The target is a DUF1737 domain-containing protein. Its binding site combines an N-terminal loop bearing a proline and two aspartates, a cluster of arginines, one face of a helix, and a loop near the C-terminus. All structures and binding changes described here are a computational model's predictions, not experimental observations.

The target sequence is: MYTTPDDRPIYRLLTGKDDRAFCERVSEALVQGWRLYGSPAMTFDANEGCVKVAQAVVWHEADVLKG

The binder is an antibody Fv with this starting sequence: VH: EVQLVESGGGLVQPGGSLRLSCAASGFRIETYFMNWVRQAPGKGLEWVGEIDDEKDNPTTHYAESVKGRFTISRDDSKNSLYLQMNSLKTEDTAVYYCARIQTWLDKSKRTIRVMDPWGQGTTVTVSS VL: DIVMTQTPLSLSVTPGQPASISCKSSQSLVRRIGYTYLNWVLQKPGQSPQRLIYEVSNRDSGVPDRFSGSGSGTDFTLKISRVEAEDVGVYYCMQLTRPPTFGQGTKLEIK

Predicted complex (target, then binder):
């Protein structure tokens, strides 16, 4: 099984509200070594009355074996 | 300015409980692994545990010396990290630091991993 | 867990003279693609630890060039070419795989 250097799966789905905080989360993931995979998805959350967003990211060096 | 500030330390008897807090400013903890590290009086640094940055069900890991007694949690909305310490022993007496794990790619596309910043520490004394 | 062993544990140096601290790991710290999560931190008297060197040999911002780190695999060294009074404190090597582990510390004092 391939993992990141932090022993995590090489795929993540980042989720949040459609706001600046979510953009900052995605930006920090790119700095850490993730890259965008596909377009963002959006849906309306009727329970919270807001738009929710998702952005898939994958690890840029997908083939990282444990030490 | 990037900063971590611990609080909640104090004097407690063996078998007691204590909850430490770590407040972050200048950055958002939600994107970082966070750690607790302790230092007994006159001794070196000892890693206590870490919590990852998964939104709903973060994974925690602990040193064997505290496993089952200590619980790390985070509240990303309050930008804060916590350490719940139960069943305290005299050997748990230490200054407790919180610290961030920062990760980035260098120019050579290799992952860099550092522990920075560290908080100023909060003192826990477990004594009869 | 990876055991980090520092030598010496205490070092007393005349100002202007060099100092050298060894750190050995119980297993190789080289990961695939050459990642090496070997860091050095300095804890000055009465302060929390602060970053000095990351990834074996890279100085943190503001660290004087009289500090240098080197090594690979299991053997790592921190050198101070000319010790100054402000360099006193305890130096720790640490590795940041999982779990993180620290050397015992090397206390640097001025003679």
């Amino acid at each position: 099984m391939y993992t990141t250097p932090d022993d995590r799966p090489i795929y993540r789905l980042l989720t949040g509200k459609d706001d600046r905080a979510f953009c900052e989360r995605v930006s920090e993931a790119l700095v850490q070594g993730w890259r965008l995979y596909g377009s963002p998805a959006m849906t309306f959350d009727a329970n919270e009355g807001c738009v929710k967003v998702a952005q898939a990211v994958v690890w840029h060096e997908a083939d990282v074996l444990k030490g | 300015e990037v900063q971590l500030v611990e609080s909640g330390g104090g004097l407690v008897q063996p078998g007691g409980s204590l909850r430490l807090s770590c407040a972050a400013s200048g950055f958002r903890i939600e994107t970082y692994f966070m750690n607790w590290v302790r230092q007994a009086p006159g001794k070196g640094l000892e890693w206590v545990g870490e919590i990852d940055d998964e939104k709903d069900n973060p994974t925690t890991h602990y040193a064997e010396s505290v496993k089952g007694r200590f619980t790390i949690s985070r509240d990303d909305s309050k930008n804060s990290l916590y350490l719940q310490m139960n069943s305290l022993k005299t050997e748990d007496t230490a200054v407790y630091y919180c610290a961030r794990i920062q990760t980035w790619l260098d120019k050579s596309k290799r992952t860099i991993r550092v522990m920075d910043p560290w908080g100023q520490g909060t003192t826990v004394t477990v004594s009869s | 867990d990876i055991v980090m062993t520092q030598t010496p544990l205490s070092l007393s140096v005349t100002p202007g003279q060099p100092a050298s601290i060894s750190c050995k790991s119980s297993q190789s710290l080289v990961r695939r693609i050459g990642y090496t999560y070997l860091n050095w931190v300095l804890q000055k008297p009465g302060q929390s630890p602060q970053r000095l060197i990351y990834e074996v040999s890279n100085r943190d911002s503001g660290v004087p060039d009289r500090f240098s780190g080197s090594g690979s695999g299991t053997d790592f060294t921190l050198k101070i070419s000319r010790v100054e009074a402000e360099d006193v404190g305890v130096y720790y090597c640490m590795q940041l795989t999982r779990p993180p582990t620290f050397g015992q510390g090397t206390k640097l004092e001025i003679k």

Antibody residues are marked HC (heavy chain) or LC (light chain) and numbered sequentially along each chain; unmarked residues belong to the target. At the start, HC Asp53 and HC Glu54 pair with the target's Arg8 and Arg12, CDR-H1 lies against the helix, and CDR-H3 and the light chain meet Pro5 through Asp7. Each trial is compared with the parent sequence, the best design up to that point.

Trial 1 mutates HC Phe33 to Met in CDR-H1, where the ring rests against Asp6 and Arg8. Predicted affinity is essentially unchanged, and the parent sequence stays. The methionine finds no lasting contact, which suggests that the ring's packing contributes little.

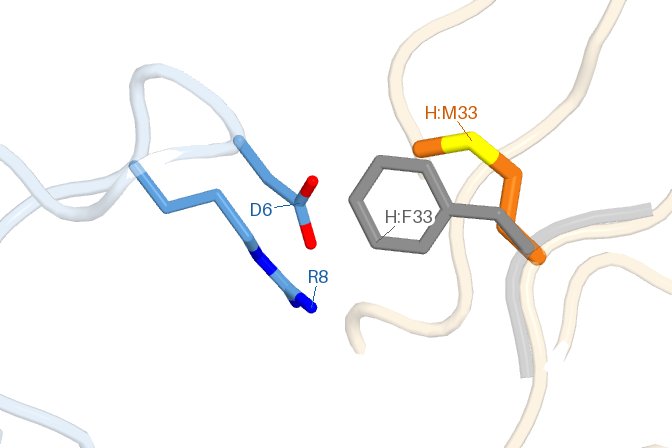
HC Phe33 to Met beside Asp6 and Arg8, with the old side chain in gray, the new one in orange and target residues in blue. These views use one predicted model apiece and draw its polar contacts as dashes; some don't hold up in repeat predictions, and the text doesn't count them.

Trial 2 combines HC Glu30 to Lys, HC Asp53 to Leu and HC Glu54 to Arg. The first residue only grazes Ala21 and Arg25, while the other two, in CDR-H2, each form salt bridges with Arg8 and Arg12. Predicted affinity falls steeply, and the variant cannot be placed reliably on the target. Removing acids and adding positive charge opposite arginines probably turns attraction into repulsion, although no single mutation can be blamed.

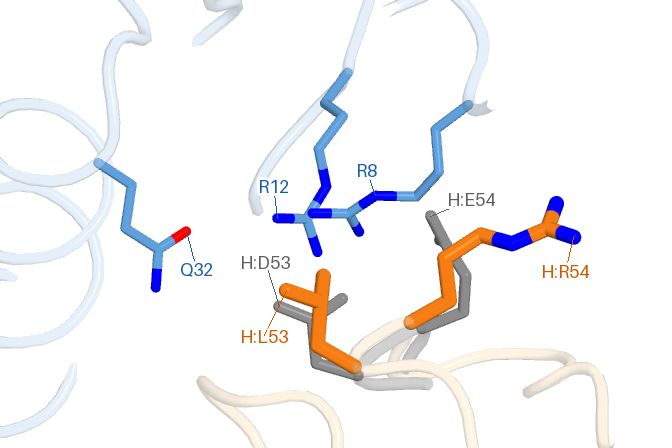
HC Asp53 to Leu and HC Glu54 to Arg, overlaid on the parent pose near Arg8, Arg12 and Gln32.

In trial 3, the mutation is HC Thr111 to Trp, at a CDR-H3 position that touches Pro5. The variant scores level with the parent sequence and is not kept. The indole reaches Asp6 and Trp59 as well as Pro5, but the extra contact apparently brings no net benefit.

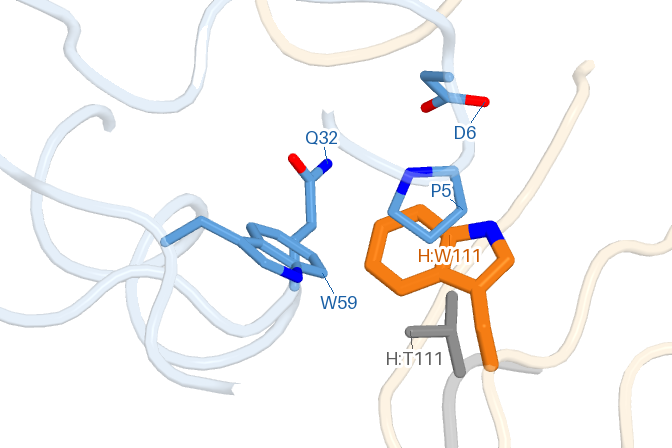
HC Thr111 to Trp among Pro5, Asp6, Gln32 and Trp59.

Trial 4 changes LC Arg31 to Gln in CDR-L1, where the arginine just brushes Pro5. Predicted affinity holds steady, and the arginine is retained. The glutamine has no stable partner, while neighboring LC Arg32 gains a hydrogen bond to Thr3. So marginal a contact was probably cheap to lose.

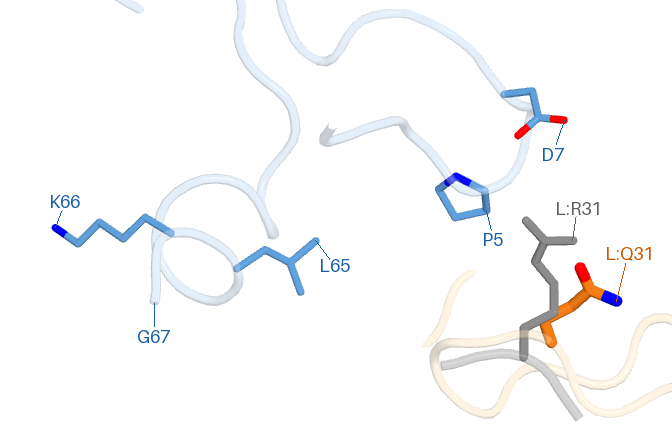
LC Arg31 to Gln, shown with Pro5, Asp7 and Leu65 through Gly67.

Trial 5 mutates LC Arg32 to Asn, replacing a side chain in faint contact with Val64 and Leu65. The result scores about the same as the parent sequence, which stands. The asparagine skims Thr3 instead, seemingly trading one peripheral contact for another.

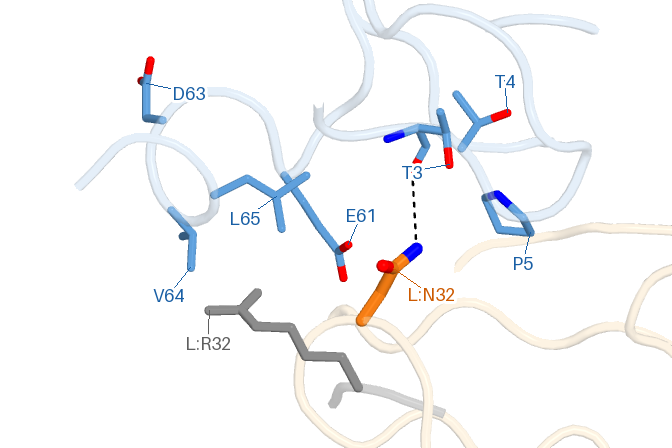
LC Arg32 to Asn, with target residues including Thr3, Val64 and Leu65.

Trial 6 changes HC Tyr32 to Lys. The tyrosine lies against Glu28 on the helix and hydrogen bonds to it. There is no appreciable shift in predicted affinity, so the tyrosine stays. Lysine forms a salt bridge with Glu28; elsewhere, HC Trp104 settles against Val31 and HC Thr111 leaves Pro5. Either a hydrogen bond donor or a positive charge appears to satisfy this glutamate.

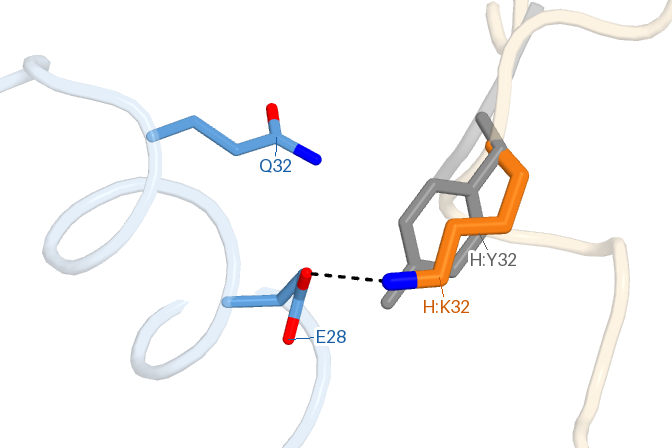
HC Tyr32 to Lys next to Glu28 and Gln32.

Trial 7 mutates HC Thr31 to Leu in CDR-H1. The threonine sits against Arg25 and Glu28, and its backbone hydrogen bonds to Gln32. Predicted affinity rises sharply, and this variant becomes the parent sequence. Leucine contacts the same two helix residues, the Gln32 bond is absent from this model, and the backbone of HC Asp53 gains a hydrogen bond to Arg25. Arginine and glutamate have nonpolar stems beneath their charged tips, and leucine probably covers these better than the small, polar threonine.

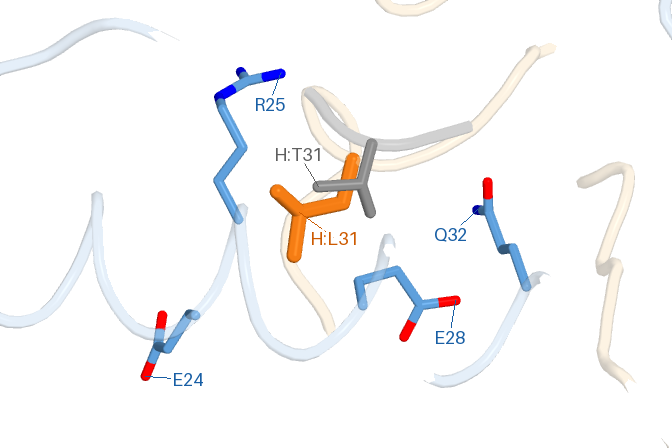
HC Thr31 to Leu against Glu24, Arg25, Glu28 and Gln32.

In trial 8, LC Gly34 to Arg adds a side chain at a CDR-L1 position with no persistent target contact. The variant scores on a par with the parent sequence and is set aside. A salt bridge to Glu61 appears, while the backbone bond from HC Asp53 to Arg25 disappears. The two may offset each other, or the new ion pair may simply be worth little in water.

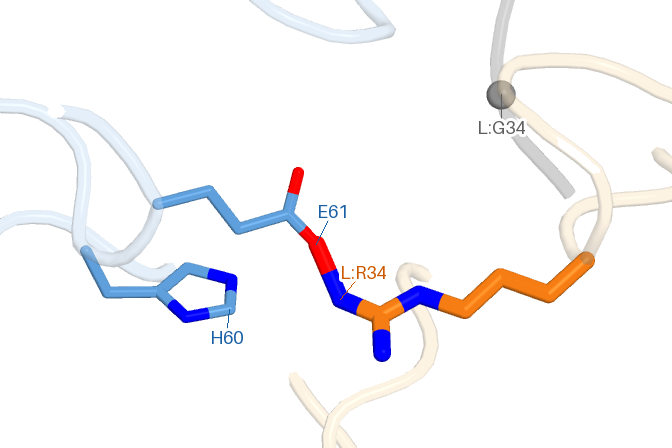
LC Gly34 to Arg near His60 and Glu61, with the parent overlaid on the variant's pose.

Trial 9 changes HC Leu31 to Arg, replacing the side chain that covers Arg25 and Glu28. It scores far below the parent sequence. The arginine turns to Glu24, packing against it and forming a salt bridge, and its backbone bonds to Gln32. HC Glu54 also gains a salt bridge with Arg25, and LC Arg98 packs against Asp7. These additions apparently cannot replace the leucine's nonpolar fit, and a positive charge near Arg25 may add to the cost.

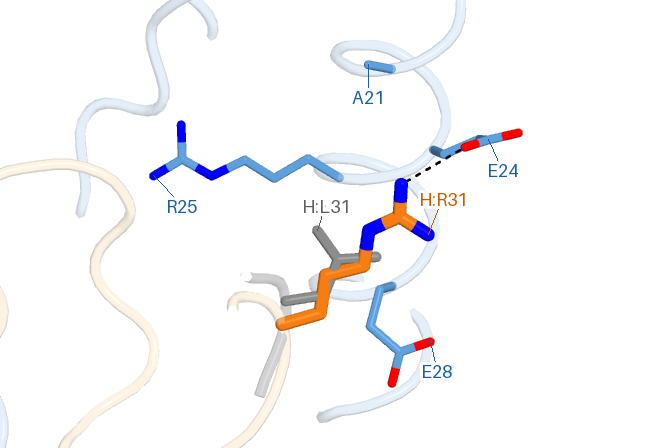
HC Leu31 to Arg alongside Ala21, Glu24, Arg25 and Glu28.

Trial 10 joins HC Arg113 to Val, LC Arg31 to Tyr and LC Arg32 to Glu. In CDR-H3, HC Arg113 pairs with Asp6 and hydrogen bonds to the Pro5 backbone. LC Arg31 has no consistent contact, and LC Arg32 only grazes Met1 and Gly67. Predicted affinity falls a long way, with no dependable model of the complex. Loss of the Asp6 salt bridge is a plausible cause, but the light chain mutations may also contribute.

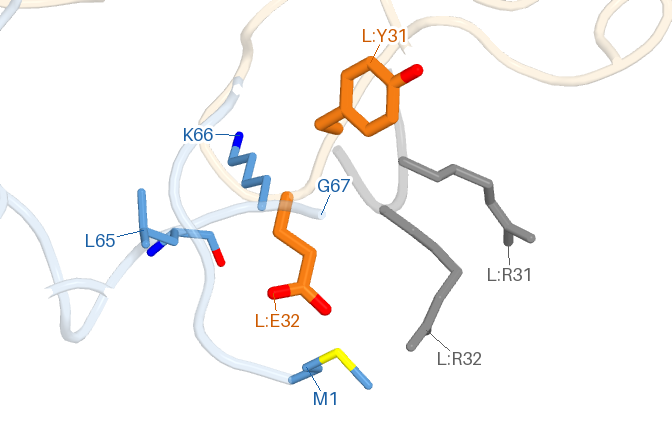
LC Arg31 to Tyr and LC Arg32 to Glu, overlaid on the parent pose near Met1 and Leu65 through Gly67.

Trial 11 mutates LC Arg32 to Lys, at the position that lightly touches Met1 and Gly67. The variant scores below the parent sequence. Lysine keeps the charge and makes a glancing contact with Leu65, so the contacts do not explain the decline.

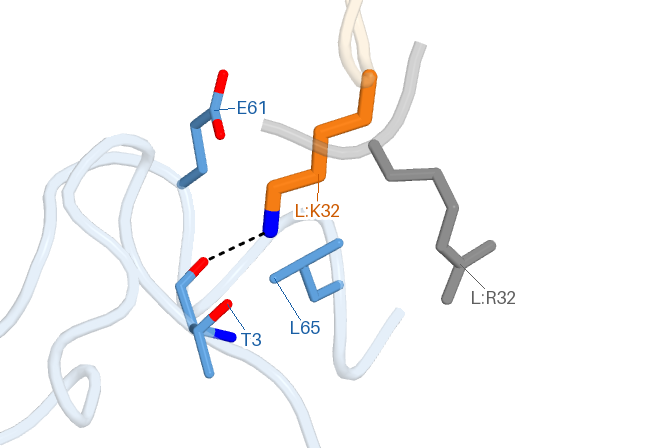
LC Arg32 to Lys near Thr3, Glu61 and Leu65, with the parent overlaid on the variant's pose.

Trial 12 combines HC Asp52 to Thr, LC Arg32 to Pro and LC Tyr37 to Gly. HC Asp52 is just within reach of Arg8, as LC Arg32 is of Met1 and Gly67, while LC Tyr37 lies against Pro5. Predicted affinity falls. None of the new residues holds a target contact, and HC Glu54 loses its salt bridge with Arg12. That loss, the missing ring at Pro5 or altered loop geometry from proline and glycine could each be responsible.

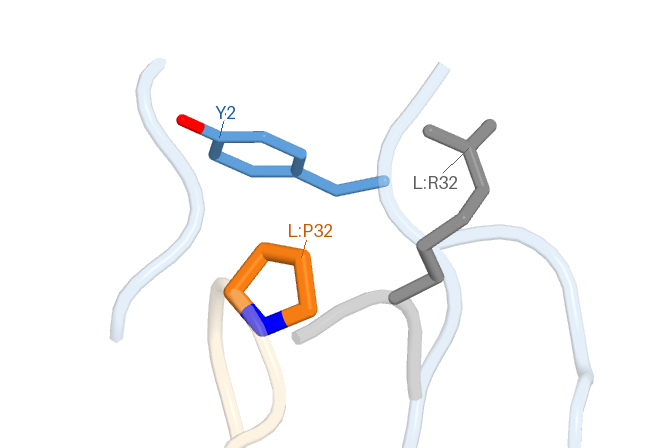
LC Arg32 to Pro near Tyr2, with the parent overlaid on the variant's pose.

Trial 13 introduces HC Glu54 to Arg, LC Arg32 to Gln and LC Tyr35 to Phe. In the parent sequence, HC Glu54 bridges Arg8 and Arg12, LC Arg32 brushes Met1 and Gly67, and LC Tyr35 hydrogen bonds to Glu61. This combination scores far below the parent sequence, and its binding geometry is uncertain. As in trial 2, an arginine facing the target's arginines is a likely problem, though the other mutations, including loss of the tyrosine hydroxyl, cannot be excluded.

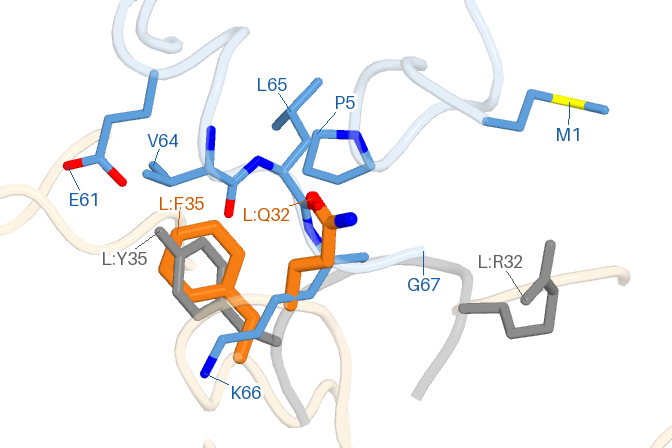
LC Arg32 to Gln and LC Tyr35 to Phe, overlaid on the parent pose with target residues including Met1, Pro5, Glu61 and Gly67.

Trial 14 brings together HC Leu31 to Ile, HC Arg113 to Ser and LC Gly34 to Val. The leucine covers Arg25 and Glu28, the arginine holds Asp6 and the Pro5 backbone, and the glycine has no regular partner. A large fall in predicted affinity follows, and no trustworthy pose emerges. Serine cannot supply the salt bridge to Asp6, and the beta-branched isoleucine and valine may fit their loops poorly, but these effects cannot be separated.

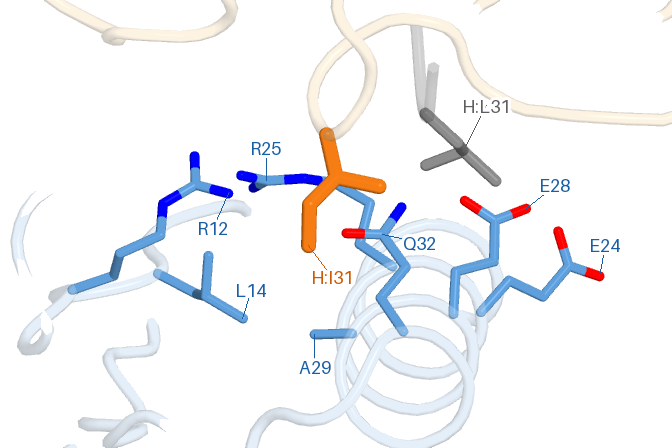
HC Leu31 to Ile, with target residues including Glu24, Arg25, Glu28 and Gln32.

Trial 15 mutates HC Glu30 to Asp, at a CDR-H1 position whose backbone now hydrogen bonds to Arg25. Predicted affinity rises, and the mutation joins the parent sequence. Aspartate keeps the backbone bond and adds a salt bridge with Arg25, probably because the shorter side chain positions its carboxylate better. The gain comes even though HC Arg28 now sits close to the like charge of Arg25.

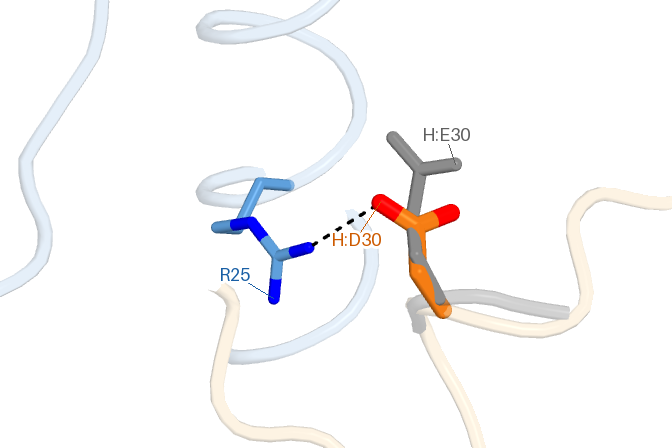
HC Glu30 to Asp beside Arg25.

In trial 16, LC Ile33 to His replaces a CDR-L1 residue that leans on Glu61. Predicted affinity stays about where it was, and isoleucine is retained. Histidine hydrogen bonds to Glu61 and packs against both it and Leu65, while HC Lys55 gains contact with Gly16. The new hydrogen bond may only repay the cost of taking polar groups out of water.

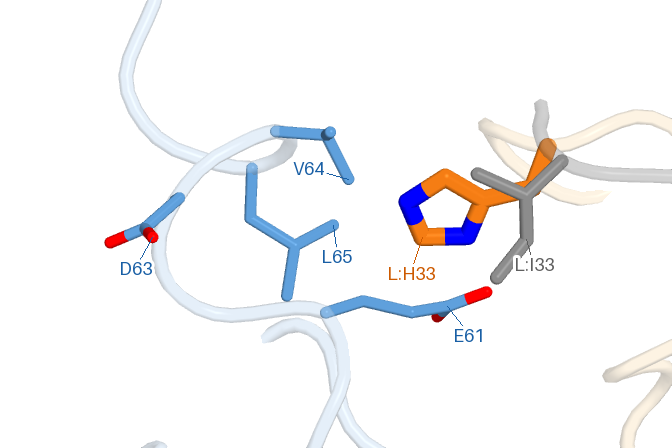
LC Ile33 to His among Glu61, Asp63, Val64 and Leu65.

Trial 17 changes HC Leu105 to Asn in CDR-H3. The leucine touches Gly33 and His60 and shares a backbone-to-backbone hydrogen bond with Val31. The variant scores about even with the parent sequence and is not carried forward. Asparagine keeps the backbone bond and the His60 packing, loses Gly33 and adds a hydrogen bond to His60. Elsewhere, HC Thr111 meets Pro5 and LC Ile33 meets Val64. This position seems to accept polar and nonpolar side chains of similar size.

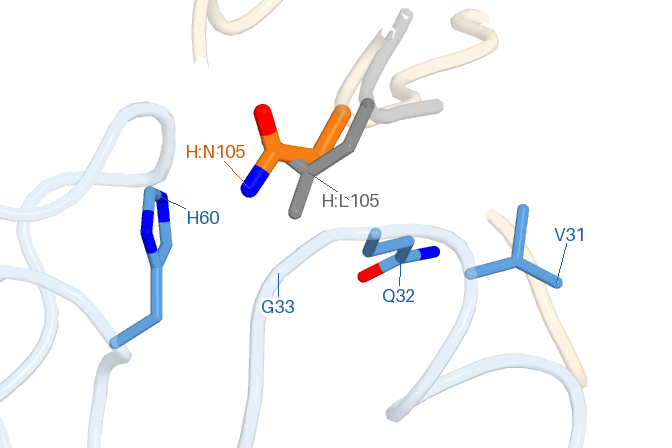
HC Leu105 to Asn near Val31, Gln32, Gly33 and His60.

Trial 18 combines HC Arg113 to Lys, LC Arg32 to Ser and LC Tyr37 to Phe. HC Arg113 forms a salt bridge with Asp6, LC Arg32 now rests on Leu65, and LC Tyr37 lies against Pro5. The variant scores above the parent sequence and replaces it. Lysine preserves the salt bridge, phenylalanine preserves the Pro5 packing, serine grazes Tyr2, and HC Thr111 regains contact with Pro5. Keeping the charge and the ring may explain why these positions tolerate change here, but the gain belongs to the three mutations together.

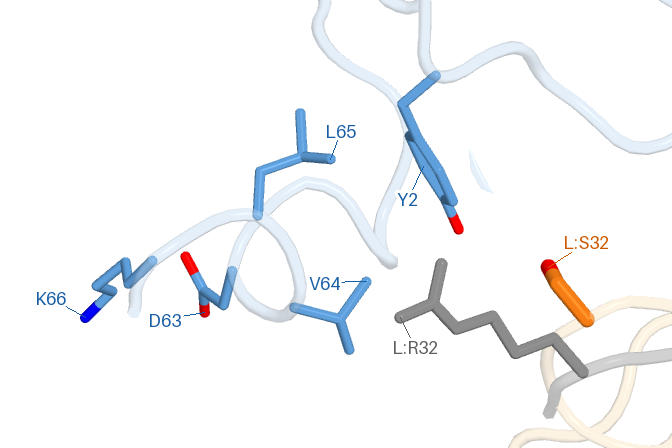
LC Arg32 to Ser, shown with Tyr2 and Asp63 through Lys66.

The best design overall therefore carries HC Glu30 to Asp, HC Thr31 to Leu, HC Arg113 to Lys, LC Arg32 to Ser and LC Tyr37 to Phe. It scores far above the starting design, and its interface is modelled with confidence.

Its sequence is: VH: EVQLVESGGGLVQPGGSLRLSCAASGFRIDLYFMNWVRQAPGKGLEWVGEIDDEKDNPTTHYAESVKGRFTISRDDSKNSLYLQMNSLKTEDTAVYYCARIQTWLDKSKRTIKVMDPWGQGTTVTVSS VL: DIVMTQTPLSLSVTPGQPASISCKSSQSLVRSIGYTFLNWVLQKPGQSPQRLIYEVSNRDSGVPDRFSGSGSGTDFTLKISRVEAEDVGVYYCMQLTRPPTFGQGTKLEIK

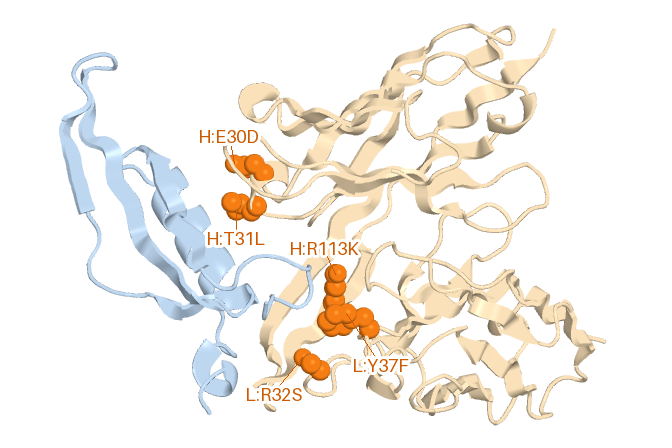
The whole final complex, with the target in pale blue, the antibody in pale orange and side chains that differ from the start as orange spheres.

Against this target, the predictions favor nonpolar packing on the helix combined with acids facing the arginines. The clearest evidence, from single mutations, supports leucine at HC 31 over the stems of Arg25 and Glu28, and aspartate at HC 30 paired with Arg25. Combined mutations suggest, less directly, keeping HC Asp53 and HC Glu54 opposite Arg8 and Arg12, a lysine or arginine at HC 113 for Asp6, and an aromatic ring at LC 37 for Pro5. In the final model, HC Arg28 also pairs with Glu24, LC Arg31 and LC Arg98 pair with Asp7, and LC Tyr35 hydrogen bonds to His60 and Glu61.

The predictions disfavor arginine at HC 31 and, for unclear reasons, lysine at LC 32. They also disfavor combinations that reverse the charge at HC 54, remove it at HC 113 or strip the ring from LC 37. Extra contacts from HC 111, LC 33 or LC 34 leave predicted affinity about the same, so a good fit on the helix and matched charges appear to matter more than a larger interface.